The target is a NUDIX domain-containing protein from Micrococcaceae bacteria, or possibly one domain of that protein. Its site combines exposed strands, one near the N terminus and others farther along the chain, with neighboring loops and helices.

Target sequence: MSNTVTISGDATAIPHSRTVIAVVVEWRGKLALFKRSQRLDHDQGLWHCITGFMEEGASPNQQAAQELQEETGLRTEDLLGFRQGQNVVVIDSQQLPWMIHTFVAISSTRRMTIDWEHDAYRWTSVGRIKRFANRVSWLDSVLSATGYVSDNASPPQLR

Starting sequence of the 78-residue minibinder: RRRRRFRFRLKGGITVIAIVDEIPDDDGDDDDEYTTYNVTLTIRDGSTTTTKRYVLAVPRTIKSLLSPLALLVAIALQ

Backbone model:
């Protein structure tokens, strides 16, 4: 089925205020979920991956590595791999687009030191993520973009 | 497999073909706020062909993909 649409109009740019990095953390085939602090202004108490807003002067890769270290204590030396997934565009409830740059961090260790932004973390299998009903609404899109959802036939490969 | 195809014609003779695959919800939970799509954009600008891939999350309250895809095409052309 094919639809043809003619576009006339100005190009749309997504500002840094609507640009986010998202890092899925894996250890030995399990994914980390992080419970967002009750003190946050959005999605309080929901399970998610590591996220942060893009800042001026950093690449998405640099921003993602920085947020990972700040929020989990994982440094480059703790990683077996660090790769970019597909970008996610999320249309919010006000119909504005958000850019999500996605990443996977393959950790050599299960131990993390979470910061004030999270109340807890859990390692879980991909297939059990649906059991975390209290999860951020676009987490599943991030998992698709990083290759962890069943529509992609292969699990992410370890490096 | 739910695959849809869209064609966009832009100023300057640029054309974009969007191949859209809906990602199914494995648990059948109709309460999800978003439908997730894999989108492959093939952009033709003169003799140049570029492919860009995105995951697109659209609220279930939005029934037509035309506006979200047009927005995605505009973003891809930045």
């Amino acid at each position: 089925m094919s639809n043809t649409v003619t576009i006339s109009g100005d190009a749309t740019a997504i500002p840094h205020s609507r640009t986010v990095i998202a890092v899925v953390v894996e250890w030995r085939g399990k994914l980390a979920l992080f419970k967002r602090s009750q003190r946050l202004d959005h999605d309080q108490g929901l399970w998610h991956c590591i996220t942060g807003f893009m800042e001026e002067g950093a690449s998405p890769n640099q921003q993602a590595a920085q947020e990972l270290q700040e929020e989990t204590g994982l440094r480059t030396e703790d990683l077996l791999g660090f790769r970019q997934g597909q970008n996610v565009v999320v249309i919010d409830s006000q119909q504005l687009p958000w850019m999500i740059h996605t990443f996977v961090a393959i950790s050599s260790t299960r131990r993390m030191t979470i910061d004030w932004e999270h109340d807890a973390y859990r390692w879980t299998s991909v297939g059990r993520i649906k059991r975390f009903a209290n999860r951020v609404s676009w987490l599943d899109s991030v998992l698709s973009a990083t290759g962890y959802v069943s529509d992609n036939a292969s699990p992410p490969q370890l490096r | 497999r739910r695959r849809r195809r869209f064609r966009f014609r832009l100023k300057g003779g640029i054309t974009v073909i969007a191949i859209v695959d809906e990602i199914p919800d494995d648990d059948g939970d109709d309460d999800d706020e978003y439908t997730t799509y894999n989108v492959t954009l093939t952009i033709r600008d003169g003799s140049t062909t570029t492919t860009k891939r995105y995951v697109l999350a659209v609220p279930r309250t939005i029934k037509s993909l035309l506006s979200p895809l047009a927005l995605l095409v505009a973003i891809a052309l930045q």

All structures and binding effects here are predictions, not measurements, and may be mistaken. Each design makes one swap in the baseline, the best binder so far, which at first is the starting sequence.

What happens with phenylalanine in place of Ala57, in the binder's fourth strand?

Result: The design is a far poorer predicted binder. Ala57 makes backbone hydrogen bonds to target Val89 and Ile91 and rests against Val90. With phenylalanine, no reliable bound arrangement emerges, probably because the ring is too bulky for this junction of strands.

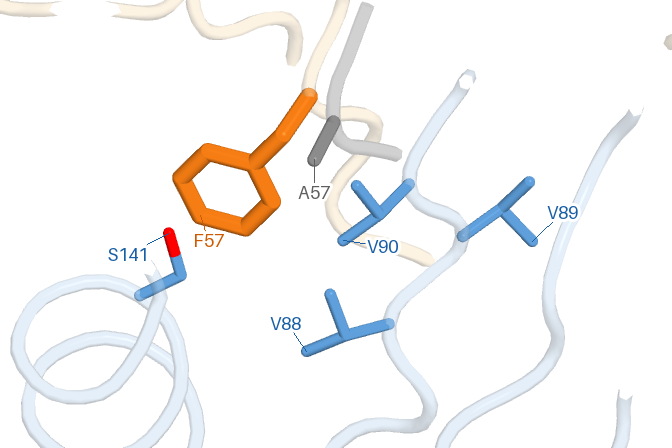
Phenylalanine in place of Ala57 near target Val89, Val90 and Ser141, with the old side chain gray, the new one orange and target residues blue. Here and below, any dashes link polar atoms that lie close in one sampled model; the text follows the consensus of the predictions, so the two can differ.

How does threonine in place of Arg7, in the first strand, fare?

Result: It gives a better predicted binder and becomes the baseline. Arg7 bonds through its backbone to target Asn3 and Val5 and touches Thr4. Threonine only grazes Asn3 in this model, and binder Val73 loses contact with target Ile7. The contacts do not explain the gain, though threonine's preference for strands may help.

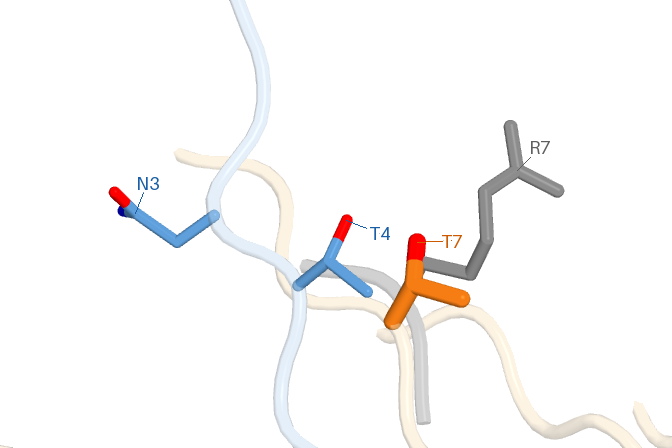
Threonine in place of Arg7, beside target Asn3 and Thr4.

What about methionine in place of Asn38, in the third strand?

Result: Predicted binding is about the same, so the baseline stays. Asn38 just brushes target Gln86, and methionine finds no lasting partner. Elsewhere, binder Asp27 gains a salt bridge to target Lys130 and binder Arg53 reaches Gln86, without evident benefit.

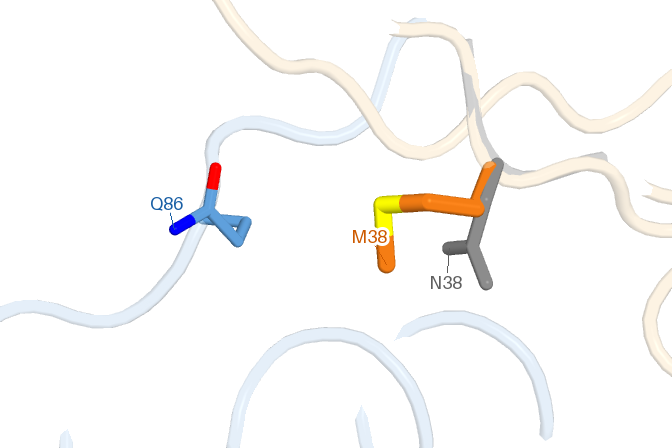
Methionine in place of Asn38, near target Gln86.

What follows from lysine in place of Leu56, in the fourth strand?

Result: This is a much poorer predicted binder. Leu56 nestles against target Val89 and Ile91, whereas the lysine design cannot be placed on the target with confidence. Burying a charge among these hydrophobic side chains is likely to be costly.

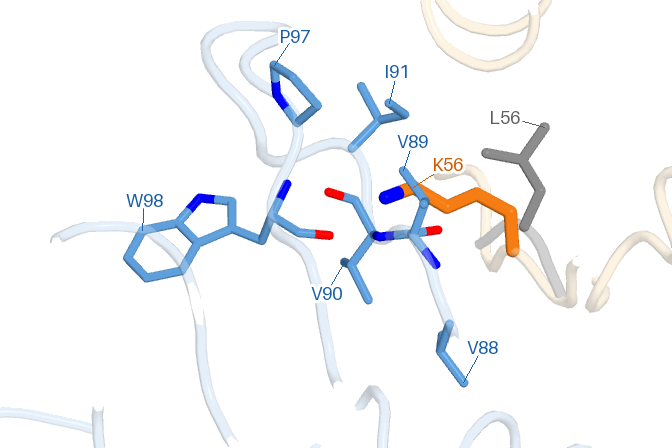
Lysine in place of Leu56, overlaid on the baseline's pose near target Val89, Ile91 and Pro97.

How does the design do with tryptophan in place of Ala74, in the binder's helix?

Result: It is a comparable predicted binder and is not kept. Alanine scarcely reaches target Thr12, while tryptophan spreads across Ile7, Gly9 and Ala11. Covering more surface does not by itself improve the prediction.

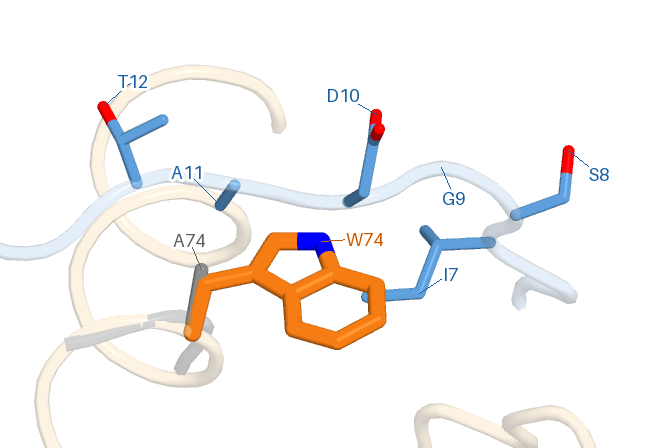
Tryptophan in place of Ala74, along the target stretch from Ile7 to Thr12.

What happens with threonine in place of Ala57?

Result: The swap makes a poorer predicted binder. Threonine keeps alanine's backbone bonds and Val90 contact, and adds a hydrogen bond to target Ser141. Binder Arg9, Val58 and Val73 gain contacts, while binder Glu33 loses target Ser137 and binder Tyr34 loses Val90. A hydroxyl may sit badly beside the nonpolar Val90, even with a bonding partner.

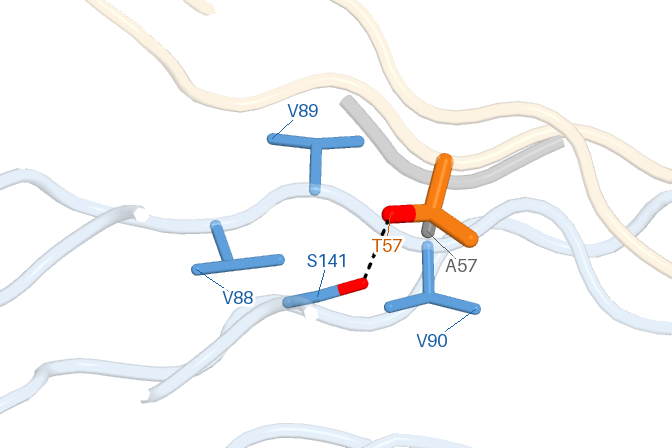
Threonine in place of Ala57, near target Val90 and Ser141.

What about leucine in place of Ile75, in the helix?

Result: A poorer predicted binder emerges, and the baseline holds. Isoleucine touches target Ile14 and Pro97, but leucine touches only Ile14. The two are equal in size and similarly hydrophobic, so shape is the likely difference.

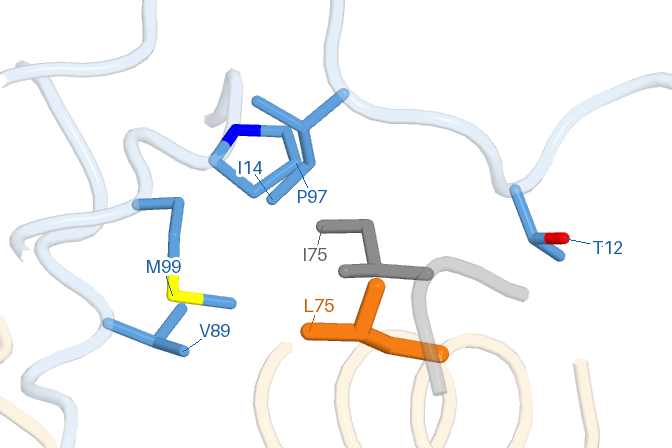
Leucine in place of Ile75, near target Ile14 and Pro97.

How does glutamine in place of Tyr54, in the fourth strand, fare?

Result: The design is a far poorer predicted binder. Like tyrosine, glutamine lies against target Asn87 and Val89, and it adds a hydrogen bond to the Asn87 backbone. Binder Val55 and Leu66 also gain contacts. These additions do not account for the drop, but a broad ring may shield Val89 better than a flexible amide does.

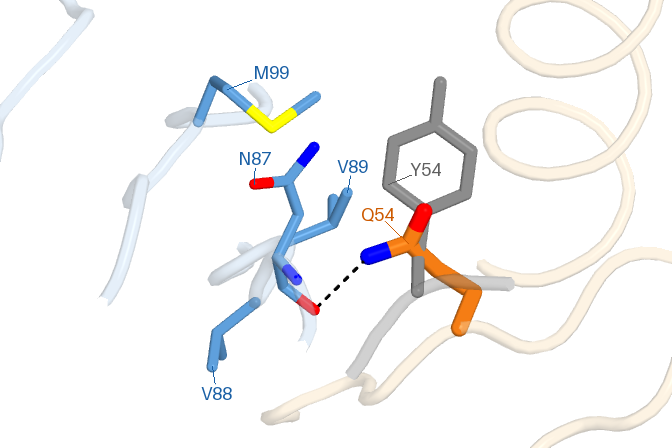
Glutamine in place of Tyr54, beside target Asn87 and Val89.

What follows from threonine in place of Glu33, in a binder loop?

Result: Predicted binding hardly moves, and Glu33 stays. Glutamate touches and hydrogen bonds to target Ser137, whereas the shorter threonine makes no persistent contact. That bond appears dispensable, perhaps because water can replace it.

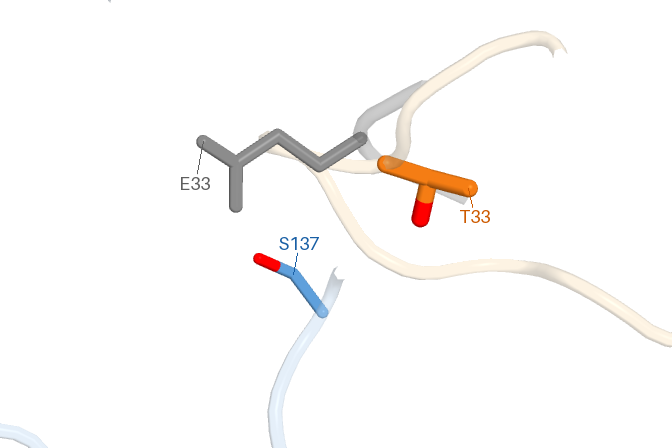
Threonine in place of Glu33, near target Ser137.

What happens with valine in place of Ala57?

Result: This design is a similar predicted binder, so alanine remains. Valine preserves the backbone bonds to target Val89 and Ile91 and the contact with Val90. Binder Glu33 and Tyr34 lose the same contacts as with threonine at position 57, so those losses are unlikely to explain that setback. Since valine and threonine have nearly the same shape, polarity is the more plausible cause.

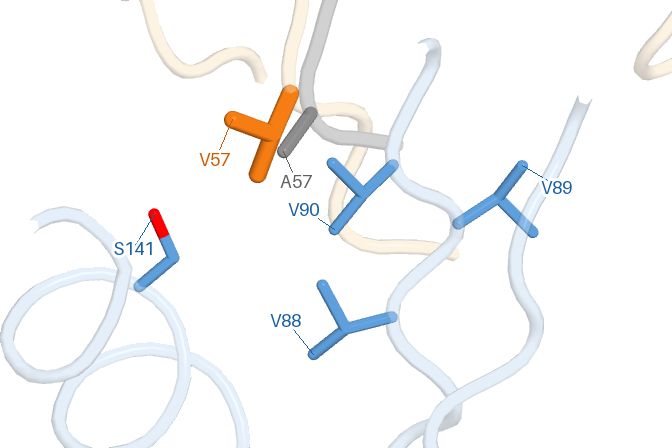
Valine in place of Ala57, near target Val90 and Ser141.

How does the design do with asparagine in place of Thr36, in the third strand?

Result: It is a better predicted binder and becomes the baseline, carrying Thr7 along. Both residues touch target Ser141 and hydrogen bond to it, so the contacts alone do not explain the gain. The amide may meet this polar spot at a more favorable angle.

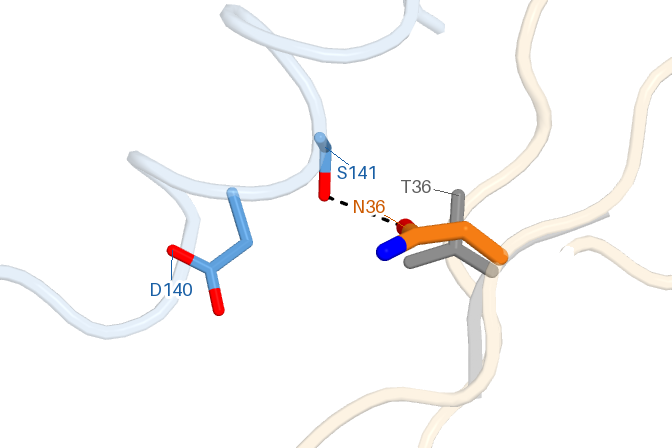
Asparagine in place of Thr36, beside target Asp140 and Ser141.

What about tryptophan in place of Phe6, in the first strand?

Result: The swap yields neither a better nor a poorer predicted binder and is set aside. Either ring leans on target Asn3, and the larger one finds no new partner.

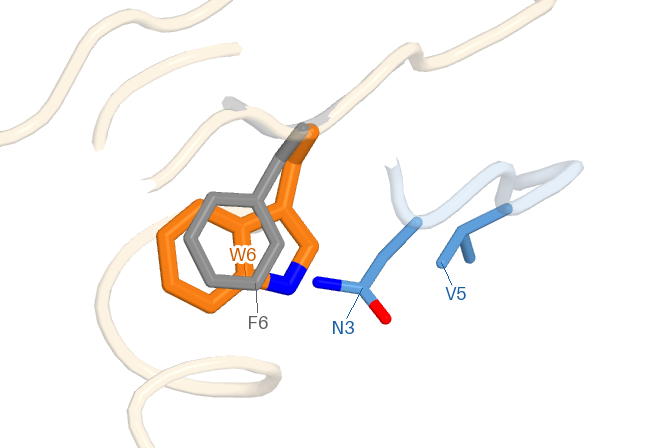
Tryptophan in place of Phe6, near target Asn3 and Val5.

How does phenylalanine in place of Tyr34, in the third strand, fare?

Result: Predicted binding stays about level, and tyrosine is retained. Phenylalanine keeps the contacts with target Val90 and Ser137 and also touches Trp138. Tyrosine's hydroxyl therefore seems unnecessary.

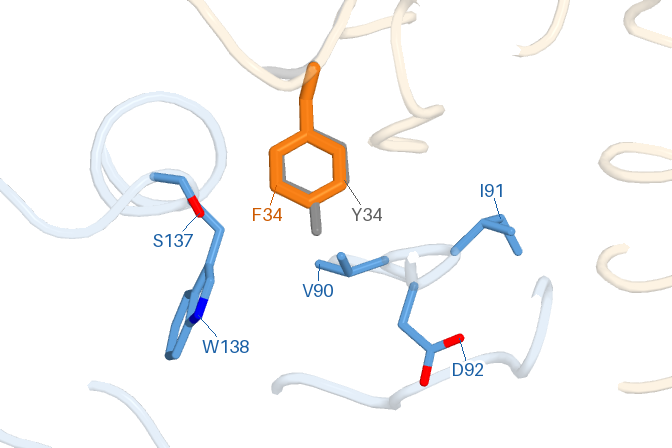
Phenylalanine in place of Tyr34, near target Val90, Ser137 and Trp138.

What follows from valine in place of Ile75?

Result: The design is a comparable predicted binder, and Ile75 stays. Valine holds target Ile14 but gives up Pro97, just as leucine does, so that lost contact cannot alone explain leucine's decline. Valine and isoleucine both branch next to the backbone, a shape that may fit better here.

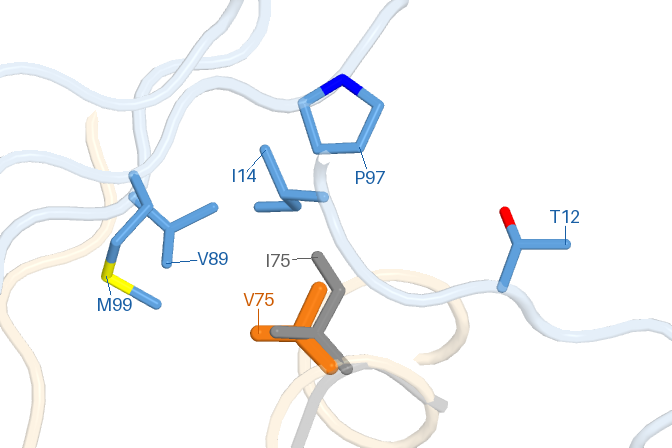
Valine in place of Ile75, near target Ile14 and Pro97.

What happens with proline in place of Lys11, in the loop after the first strand?

Result: There is little change in predicted binding, and the baseline stands. Lysine touches target Gly9, while proline touches both Ser8 and Gly9. This spot seems to need neither a positive charge nor a flexible residue.

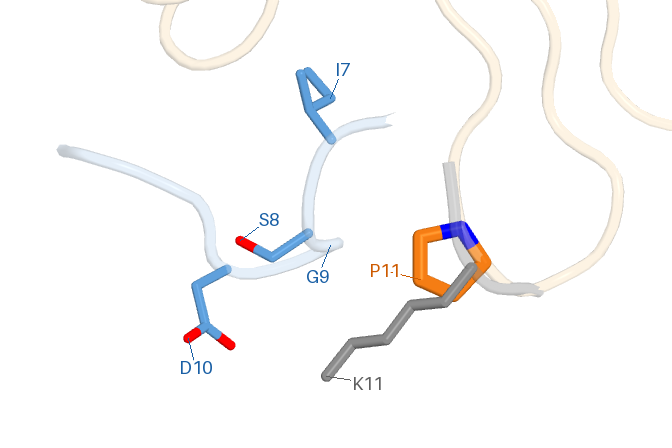
Proline in place of Lys11, beside target Ser8 and Gly9.

What about valine in place of Leu10, in the first strand?

Result: It gives a similar predicted binder and is not adopted. Both side chains meet target Ile7, so a smaller hydrophobic residue appears sufficient. Binder Asp25 loses its salt bridge to target Lys130 at no clear cost.

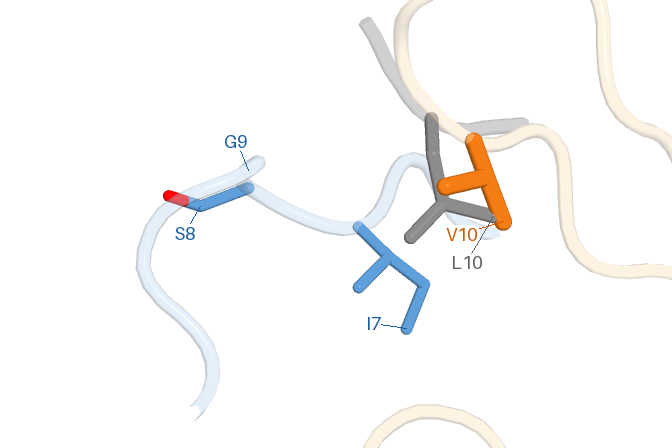
Valine in place of Leu10, near target Ile7.

How does histidine in place of Arg5, in the first strand, fare?

Result: Predicted binding is much the same, so arginine remains. In the baseline, Arg5 only skims target Asn3, and histidine lightly brushes Met1, Ser2 and Asn3. Such glancing contacts probably contribute little.

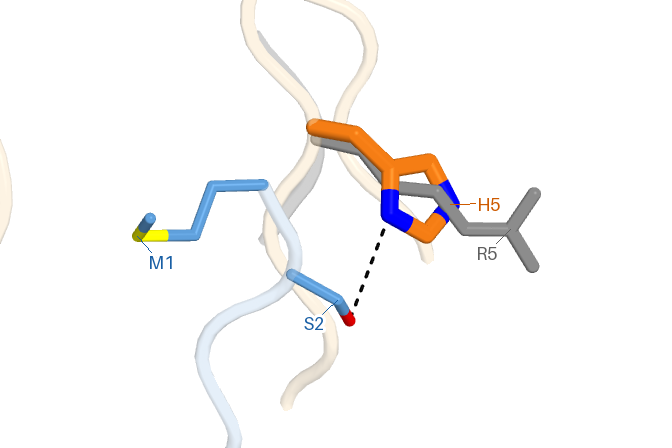
Histidine in place of Arg5, near target Met1 and Ser2.

The best design overall carries threonine in place of Arg7 and asparagine in place of Thr36, and is a better predicted binder than the start. Its modelled interface is confident, and in it Thr7 makes the backbone bonds to target Asn3 and Val5 that arginine originally made.

Final sequence: RRRRRFTFRLKGGITVIAIVDEIPDDDGDDDDEYTNYNVTLTIRDGSTTTTKRYVLAVPRTIKSLLSPLALLVAIALQ

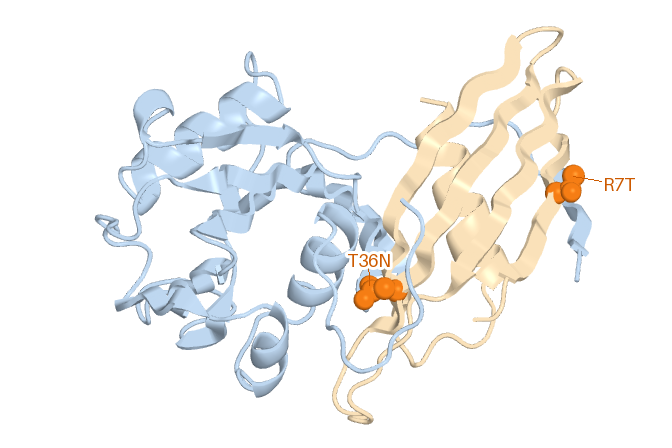
The whole final complex, with the target pale blue, the binder pale orange and the side chains that differ from the start as orange spheres.

The predictions favor a binder that pairs backbone to backbone with two target strands: binder positions 7 and 9 along target Asn3 to Ile7, and positions 55 and 57 along Asn87 to Ile91. The second pairing is especially sensitive. It favors an aromatic ring at binder position 54, hydrophobic leucine at 56, and a small nonpolar residue, alanine or valine, at 57. Threonine is preferred over arginine at 7, and asparagine over threonine at 36, facing target Ser141. Isoleucine or valine suits 75, against target Ile14, while either tested ring serves at 6 and 34, and leucine or valine at 10.

The predictions argue against glutamine at binder position 54, lysine at 56, bulk or a hydroxyl at 57, and leucine at 75. Positions 5, 11, 33, 38 and 74 tolerate the swaps tried, and an extra contact or hydrogen bond is not enough reason to expect stronger binding.